# Shaping a minibinder for ribosomal protein mL46

The target is mL46, a protein of the large mitochondrial ribosomal subunit, here from Hypocreales fungi. Its binding site spreads across helices, strands and loops, mixing hydrophobic patches with charged side chains.

Target sequence: MTASSWGPKAAQAVLSTSPNLCARCASSSSIPRYPARLYSSLAAAVARTPTDTSTPAPTSSPPPYDVRSGVILTRPPLVTRKLHPFENAFFFYQKRLEERLNTPFITGIYFKPDTARRLDWNIKVQERKGTVAKELGVYNGKSSQAWDDELKVGDELSNQETIVKSLLRDAEARVSDDAEIIAPEDVIPVEPPADRVTEADRKGDVQRLDRQLDRTLYLVVKGKDGWGFPADVIPKDENLHESAKRVLDQAAGVNMNTWIVSRVPVAHVVSRPKTTTDGVVEKKGEKTFFIKGRIMAGQADLKDNPFGYTEFKWLTREELEKELPKDYWKGVRNMMTDR

The binder has 94 residues, forming four helices and a short C-terminal tail.

Starting sequence: GDHLYRLLRRVHDVLHDYIYYGEYSDEEVYYRILDIIHRYADPAYTIESALRHIKFLFFFFFDDDDDDDDDRRRFLRRLYRRLERYFLRYIKYS

Folding the sequences together gives this model.
Amino acid sequence: MTASSWGPKAAQAVLSTSPNLCARCASSSSIPRYPARLYSSLAAAVARTPTDTSTPAPTSSPPPYDVRSGVILTRPPLVTRKLHPFENAFFFYQKRLEERLNTPFITGIYFKPDTARRLDWNIKVQERKGTVAKELGVYNGKSSQAWDDELKVGDELSNQETIVKSLLRDAEARVSDDAEIIAPEDVIPVEPPADRVTEADRKGDVQRLDRQLDRTLYLVVKGKDGWGFPADVIPKDENLHESAKRVLDQAAGVNMNTWIVSRVPVAHVVSRPKTTTDGVVEKKGEKTFFIKGRIMAGQADLKDNPFGYTEFKWLTREELEKELPKDYWKGVRNMMTDR
Amino acid sequence: GDHLYRLLRRVHDVLHDYIYYGEYSDEEVYYRILDIIHRYADPAYTIESALRHIKFLFFFFFDDDDDDDDDRRRFLRRLYRRLERYFLRYIKYS
Repeated sequence: MTASSWGPKAAQAVLSTSPNLCARCASSSSIPRYPARLYSSLAAAVARTPTDTSTPAPTSSPPPYDVRSGVILTRPPLVTRKLHPFENAFFFYQKRLEERLNTPFITGIYFKPDTARRLDWNIKVQERKGTVAKELGVYNGKSSQAWDDELKVGDELSNQETIVKSLLRDAEARVSDDAEIIAPEDVIPVEPPADRVTEADRKGDVQRLDRQLDRTLYLVVKGKDGWGFPADVIPKDENLHESAKRVLDQAAGVNMNTWIVSRVPVAHVVSRPKTTTDGVVEKKGEKTFFIKGRIMAGQADLKDNPFGYTEFKWLTREELEKELPKDYWKGVRNMMTDR
Repeated sequence: GDHLYRLLRRVHDVLHDYIYYGEYSDEEVYYRILDIIHRYADPAYTIESALRHIKFLFFFFFDDDDDDDDDRRRFLRRLYRRLERYFLRYIKYS
């Protein structure tokens, strides 16, 4: 039996996808779990590599390297990928099975009486003449036609357009926060979703973020040595993730709202030092460690950046392979998803 | 499925830490939940089911006339509406 215990009982019921003993409720754990141990141990390993103090006086030194921090800034997919017909049938079957096996929705558990939310729910249920299960058809496991709808591929109820229309209708506010029914002329329609293929796709505008909506886009900038991710040398008073955040803000500007996903590097690239035949270092090597970030709003702005970046692009994985130098690409490709 | 359970558990943990331990600013809560949904958006049907379940999760836990903190309740309603508008604009479910 799913959790009917104390605390946020409906949340426990929603979180239980099969009969089980209650998952932890909000008040059952007194010790919060933090990911600090994972990212701190990896960051410490990176920080320790260049600072080994066990060798106070080397008689000869390897070619020197600068340690740099960079940001791989992503725009994640904003829409789902298109499904193969077999996948559509499989996910439809899985959806129908989950609906029949999940705990039925019980309004008394989810809504207190006389609330605006319960009134809003009741209006919408009355309009669709039943529960969510009625939208998918009436199921009778004892009839001779039981399971017929699970065997049909491409049923209208599995149609994505029908699902989107249902979600838009459910999102309309029909009751105000003061529990008053909103007159039909005053109902604010919910904006429909954008087209999957945008104007930016049609123009090939690689500077816009509304291109390739079902793919991950990666921010690259053009510097002195060509295209790459924003990066700079780690000063002695910063750690890896601090430098990555600073570099991002300085290189691509303050007109973005970004989120650093993890303090752990996801990729690195190495550029070997250049020395003369006499062993004199002409150009230090570079080891660049990349932190992953995500853009949430806004756009890159290279104005007044201190690194000399002149252009930016938002590119898919395949486009990056064509644009980045081969050795650079090899260093970063494994962190990139197929989407 | 398993992706739906993981998504709902992670969203619940973020809200729990915000409500009971004072973790995260209001804006951080939004971005953390948005990140969770984006990571678990594949396969496509999971997004549609997740939004329906998250809607009920928010409304059951935080739509209570007897709540001790009306400002927290209003914030959570706005948070859900903000998440809903974002995903309805860009996410087509299958």

Each round makes several changes to the incumbent, the best design so far. All structures and outcomes here come from computation, with nothing measured in an assay.

## The tail and the loop before helix 3

What do H16->Y in helix 1 and S94->D at the tail's tip do? Predicted affinity is far higher, and both changes stay. Where serine only grazes target Q160, aspartate lies against target K82 and forms a salt bridge with target R196. Binder Y16 merely brushes the target, so the new charge pair is the likelier cause, though the binder also shifts and its Y45 gains contacts.

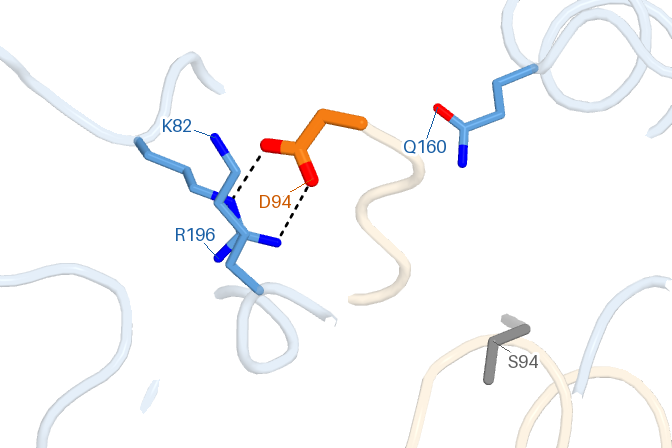
S94->D near target K82, Q160 and R196, with the old side chain overlaid in gray, the new one orange and target residues blue. The close-ups each come from a single predicted structure, whose polar contacts are dashed; the text counts only contacts that most of the models share.

How do P43->L, in the loop before helix 3, and Y93->L in the tail fare? They make a far poorer predicted binder. Binder L43 keeps proline's partners and adds target R81, but L93 loses target I163 and L167. Leucine may be too small to span the hydrophobic patch that the ring covers.

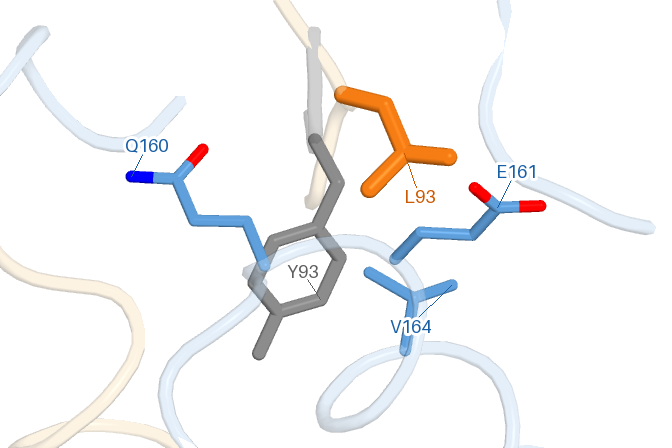
Y93->L beside target Q160, E161 and V164.

What about Y90->M at the end of helix 4, with K92->H and Y93->F in the tail? The trio is computed to be favorable and joins the incumbent. Binder F93 keeps the contacts with target I163, V164 and L167, suggesting the hydroxyl is dispensable, and the tail gains backbone hydrogen bonds. Methionine still touches target L78 and V79, while histidine gives up a salt bridge to target D195. No single change can take the credit.

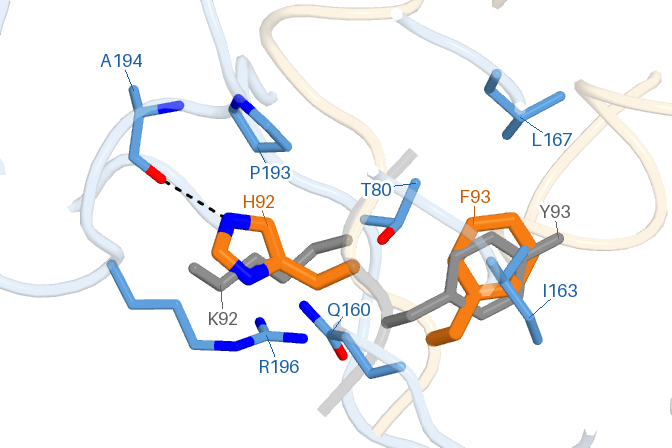
K92->H and Y93->F among target T80, I163, L167 and R196.

What follows from T46->I and R52->H in helix 3, D65->W in the next loop and H92->E in the tail? Predicted affinity is much lower. Binder E92 pairs with target R196 but loses histidine's hydrogen bonds to target T80 and A194. Binder R52's salt bridge to target E98 also goes, and neither I46 nor W65 finds a steady partner to compensate.

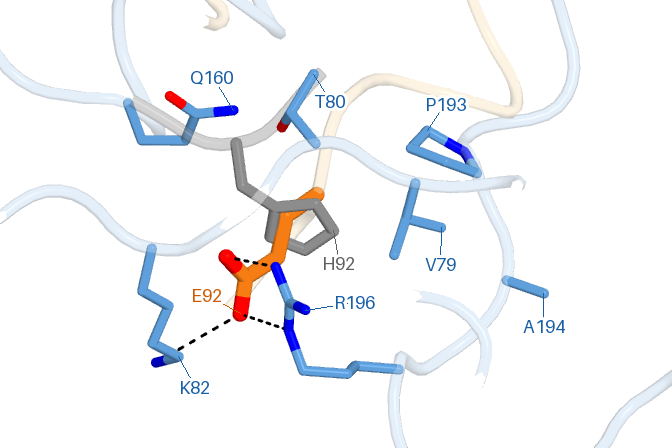
H92->E near target T80, A194 and R196.

How does the binder take Y45->F in helix 3, with the loop changes D42->H, D63->A and I91->V? The set is computed to be strongly unfavorable, and the binder cannot be placed reliably. In the incumbent, D42 pairs with target R339 and Y45 hydrogen-bonds to target N88. Losing the charge or the hydroxyl could matter.

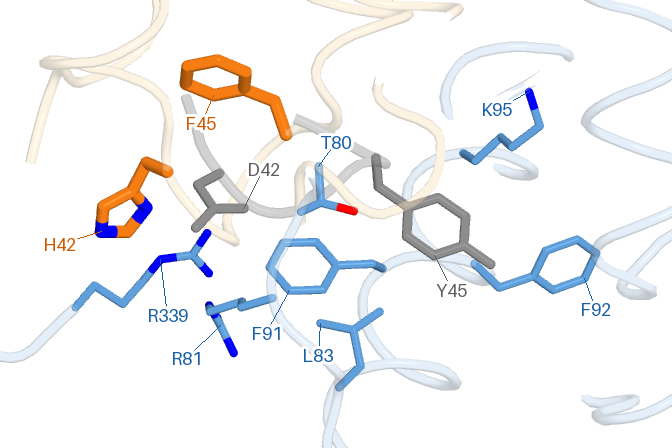
Y45->F and D42->H overlaid on the incumbent's pose, near target R81, F91 and R339.

## Along the helices

What happens with H38->Y in helix 2 and R81->F and R89->L in helix 4? They are predicted to diminish binding sharply, leaving no trustworthy complex. Leucine cannot reproduce binder R89's salt bridge to target E191, one plausible cost. Binder H38's hydrogen bond to target R294 may suffer too.

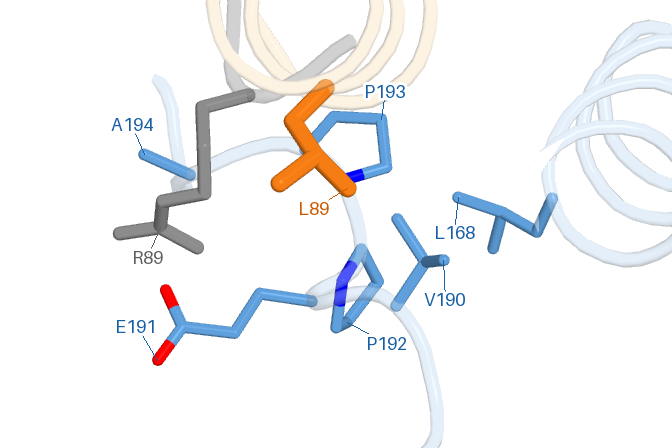
R89->L overlaid on the incumbent's pose, by target E191, P192 and A194.

Where do H3->R in helix 1, K55->E in helix 3 and the loop changes P43->T and D63->N lead? They give a better predicted binder, the new incumbent. Binder E55 forms a salt bridge with target R117, where lysine has no steady partner, so complementary charge is a reasonable explanation. Binder T43 trades target F91 for R81, while the other two changed residues make little or no contact.

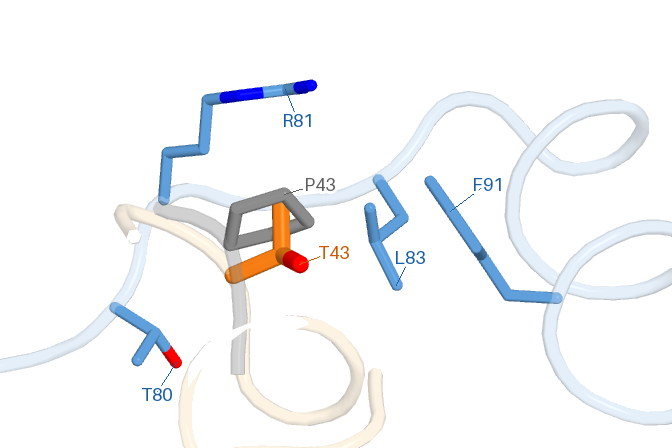
P43->T beside target R81, L83 and F91.

What of R9->F in helix 1, D67->A in the loop before helix 4 and R85->E within that helix? Predicted affinity is far lower, with no dependable placement. Removing binder R9 might ease repulsion from target R24, but alanine cannot keep D67's salt bridge to target K112. Binder R85's hydrogen bond to the backbone of target I188 is probably lost as well.

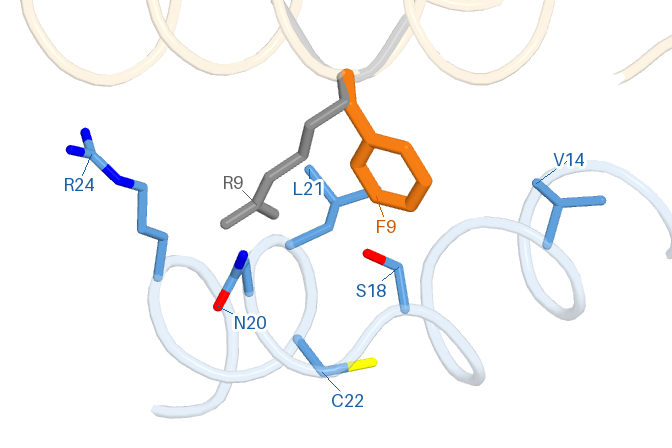
R9->F overlaid on the incumbent's pose, near target L21 and R24.

## Aromatic side chains and their surroundings

How do Y45->F, the loop change D64->G, and R74->L and L88->F in helix 4 work out? They are computed to be highly unfavorable, and the binding geometry becomes uncertain. Binder Y45 again loses its hydroxyl, and R74's charge no longer meets target D178. Phenylalanine might also crowd target L167 and L168, where binder L88 rests.

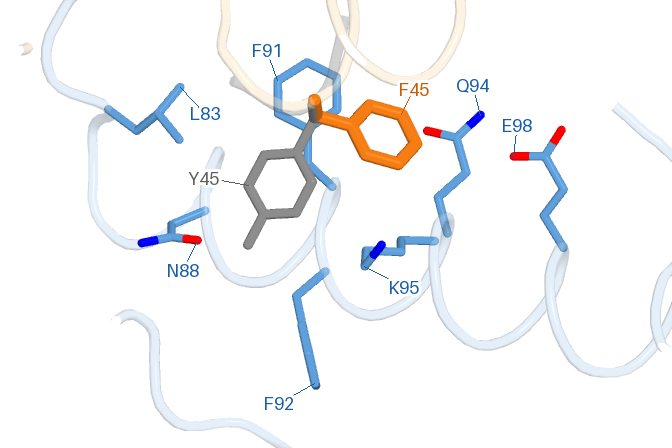
Y45->F overlaid on the incumbent's pose, among target N88, F91, F92 and K95.

What comes of L4->R in helix 1, E48->S in helix 3 and F93->W in the tail? The result is a poorer predicted binder. Arginine gains a salt bridge to target E98, but serine forfeits one to target K95. Tryptophan, like leucine earlier, loses target I163 and L167, suggesting that this patch selects for shape as well as hydrophobicity.

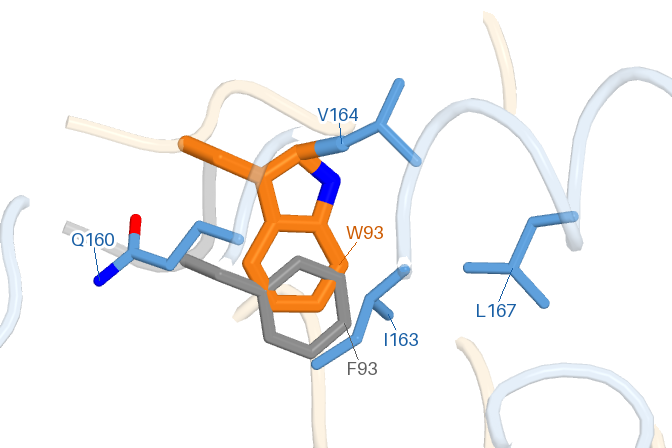
F93->W with target Q160, I163, V164 and L167.

What if Y45->R comes with N63->S, R77->E and M90->Q? Predicted affinity is much lower, and no reliable arrangement emerges. Arginine probably suits target L83, F91 and F92 less well than tyrosine's ring does. In helix 4, reversing binder R77's charge could also turn attraction to target D177 into repulsion.

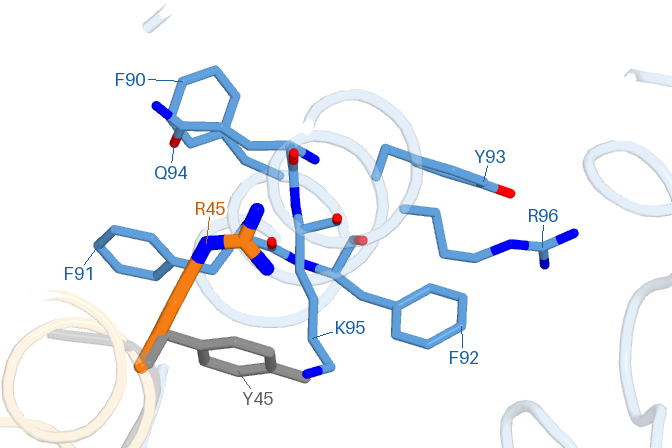
Y45->R overlaid on the incumbent's pose, by target F91, F92 and K95.

How about D35->E in helix 2, D42->N in the following loop and F56->L in helix 3? Together they are predicted to diminish binding. As the binder shifts, its residue 35 swaps target W259 for a salt bridge with R294, and residue 56 moves from target A11 to F105. Asparagine keeps the backbone hydrogen bond to target R81 but loses the salt bridge, a possible cause.

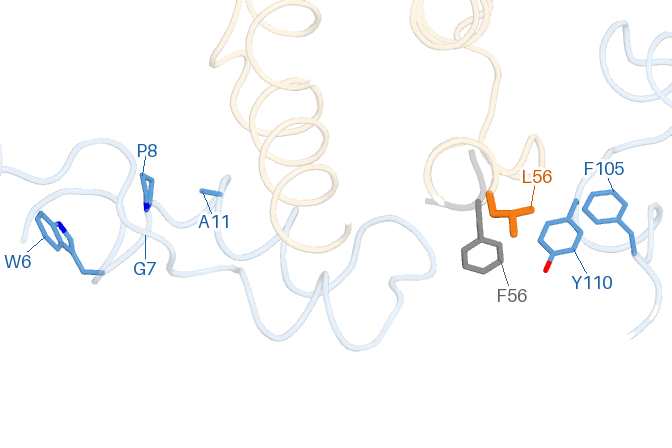
F56->L among target A11, F105 and Y110.

What is the effect of D17->F in helix 1, A44->M in helix 3 and F93->E? This is a far poorer predicted binder, whose position is unresolved. Glutamate would put a charge against the hydrophobic patch around target V164, which is probably costly. Binder D17's salt bridge to target R37 is also removed, and methionine adds bulk near target T80.

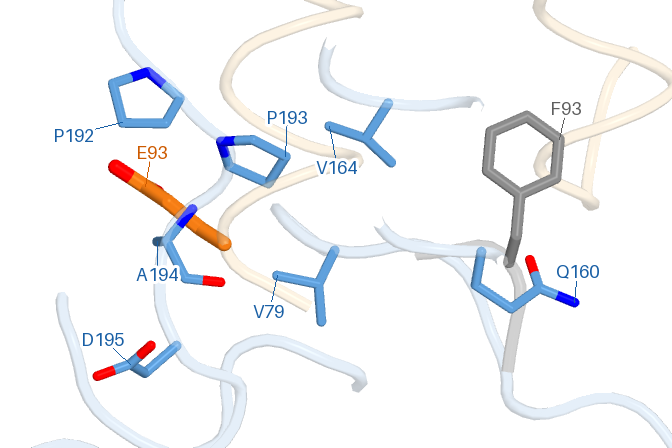
F93->E overlaid on the incumbent's pose, near target V79, Q160 and V164.

## Polar contacts around helices 3 and 4

How do the loop changes T43->N and N63->D combine with H53->Q in helix 3? They are computed to be unfavorable. Glutamine loses histidine's hydrogen bond and close contact with target W6, which may explain the drop. Binder N43 also exchanges target R81 for F91, while binder D63 only skims the surface.

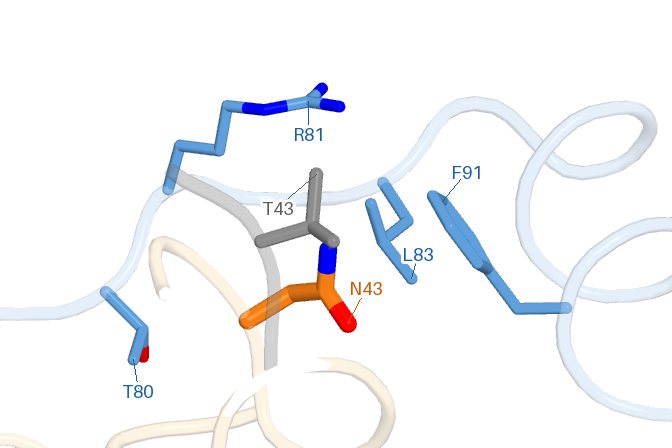
T43->N beside target R81, L83 and F91.

What do D17->Q and I91->V do alongside R77->H and R78->Y in helix 4? Predicted affinity is essentially unchanged, so the incumbent stays. Salt bridges to target R37 and D177 disappear, while histidine hydrogen-bonds to target R117 and valine, like isoleucine, makes only glancing contact. Those bridges may be dispensable, or offset by binder F59's new contacts with target F105 and F111.

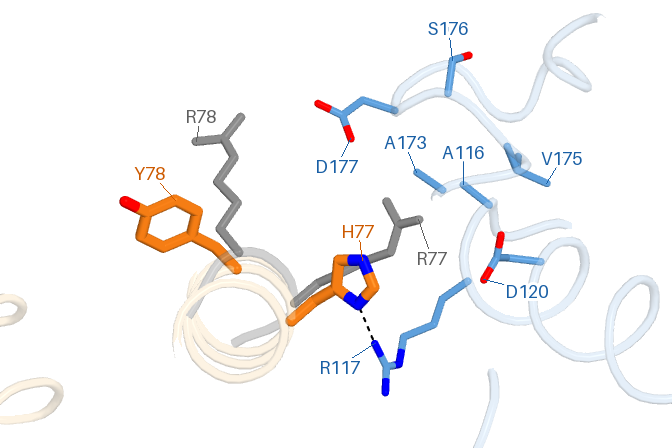
R77->H and R78->Y near target R117, S176 and D177.

## The whole interface

The best design comes from round seven and is a far better predicted binder than the start. It carries H3->R, H16->Y, P43->T, K55->E, D63->N, Y90->M, K92->H, Y93->F and S94->D.

Final sequence: GDRLYRLLRRVHDVLYDYIYYGEYSDEEVYYRILDIIHRYADTAYTIESALRHIEFLFFFFFNDDDDDDDDRRRFLRRLYRRLERYFLRMIHFD

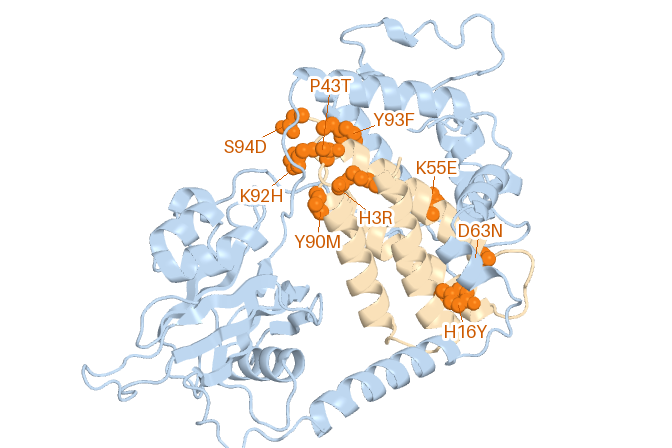
The final complex, with the target pale blue, the binder pale orange and side chains that differ from the start as orange spheres.

Because changes always come in groups, each positional preference is an inference. In the binder's tail, the predictions favor phenylalanine or tyrosine at 93 against target I163, V164 and L167, an acid at 94 facing target R196, and backbone hydrogen bonds along the target loop around T80. In helix 3, they favor tyrosine at 45, with its ring against target F91 and F92 and a hydrogen bond to target N88, plus histidine at 53 beside target W6.

Around these anchors, they favor complementary charges: binder acids at 42, 48 and 55 for target R81, K95 and R117, and binder arginines at 52 and 89 for target E98 and E191. They disfavor combinations that break those pairs, replace binder Y45, or put leucine, tryptophan or glutamate at 93.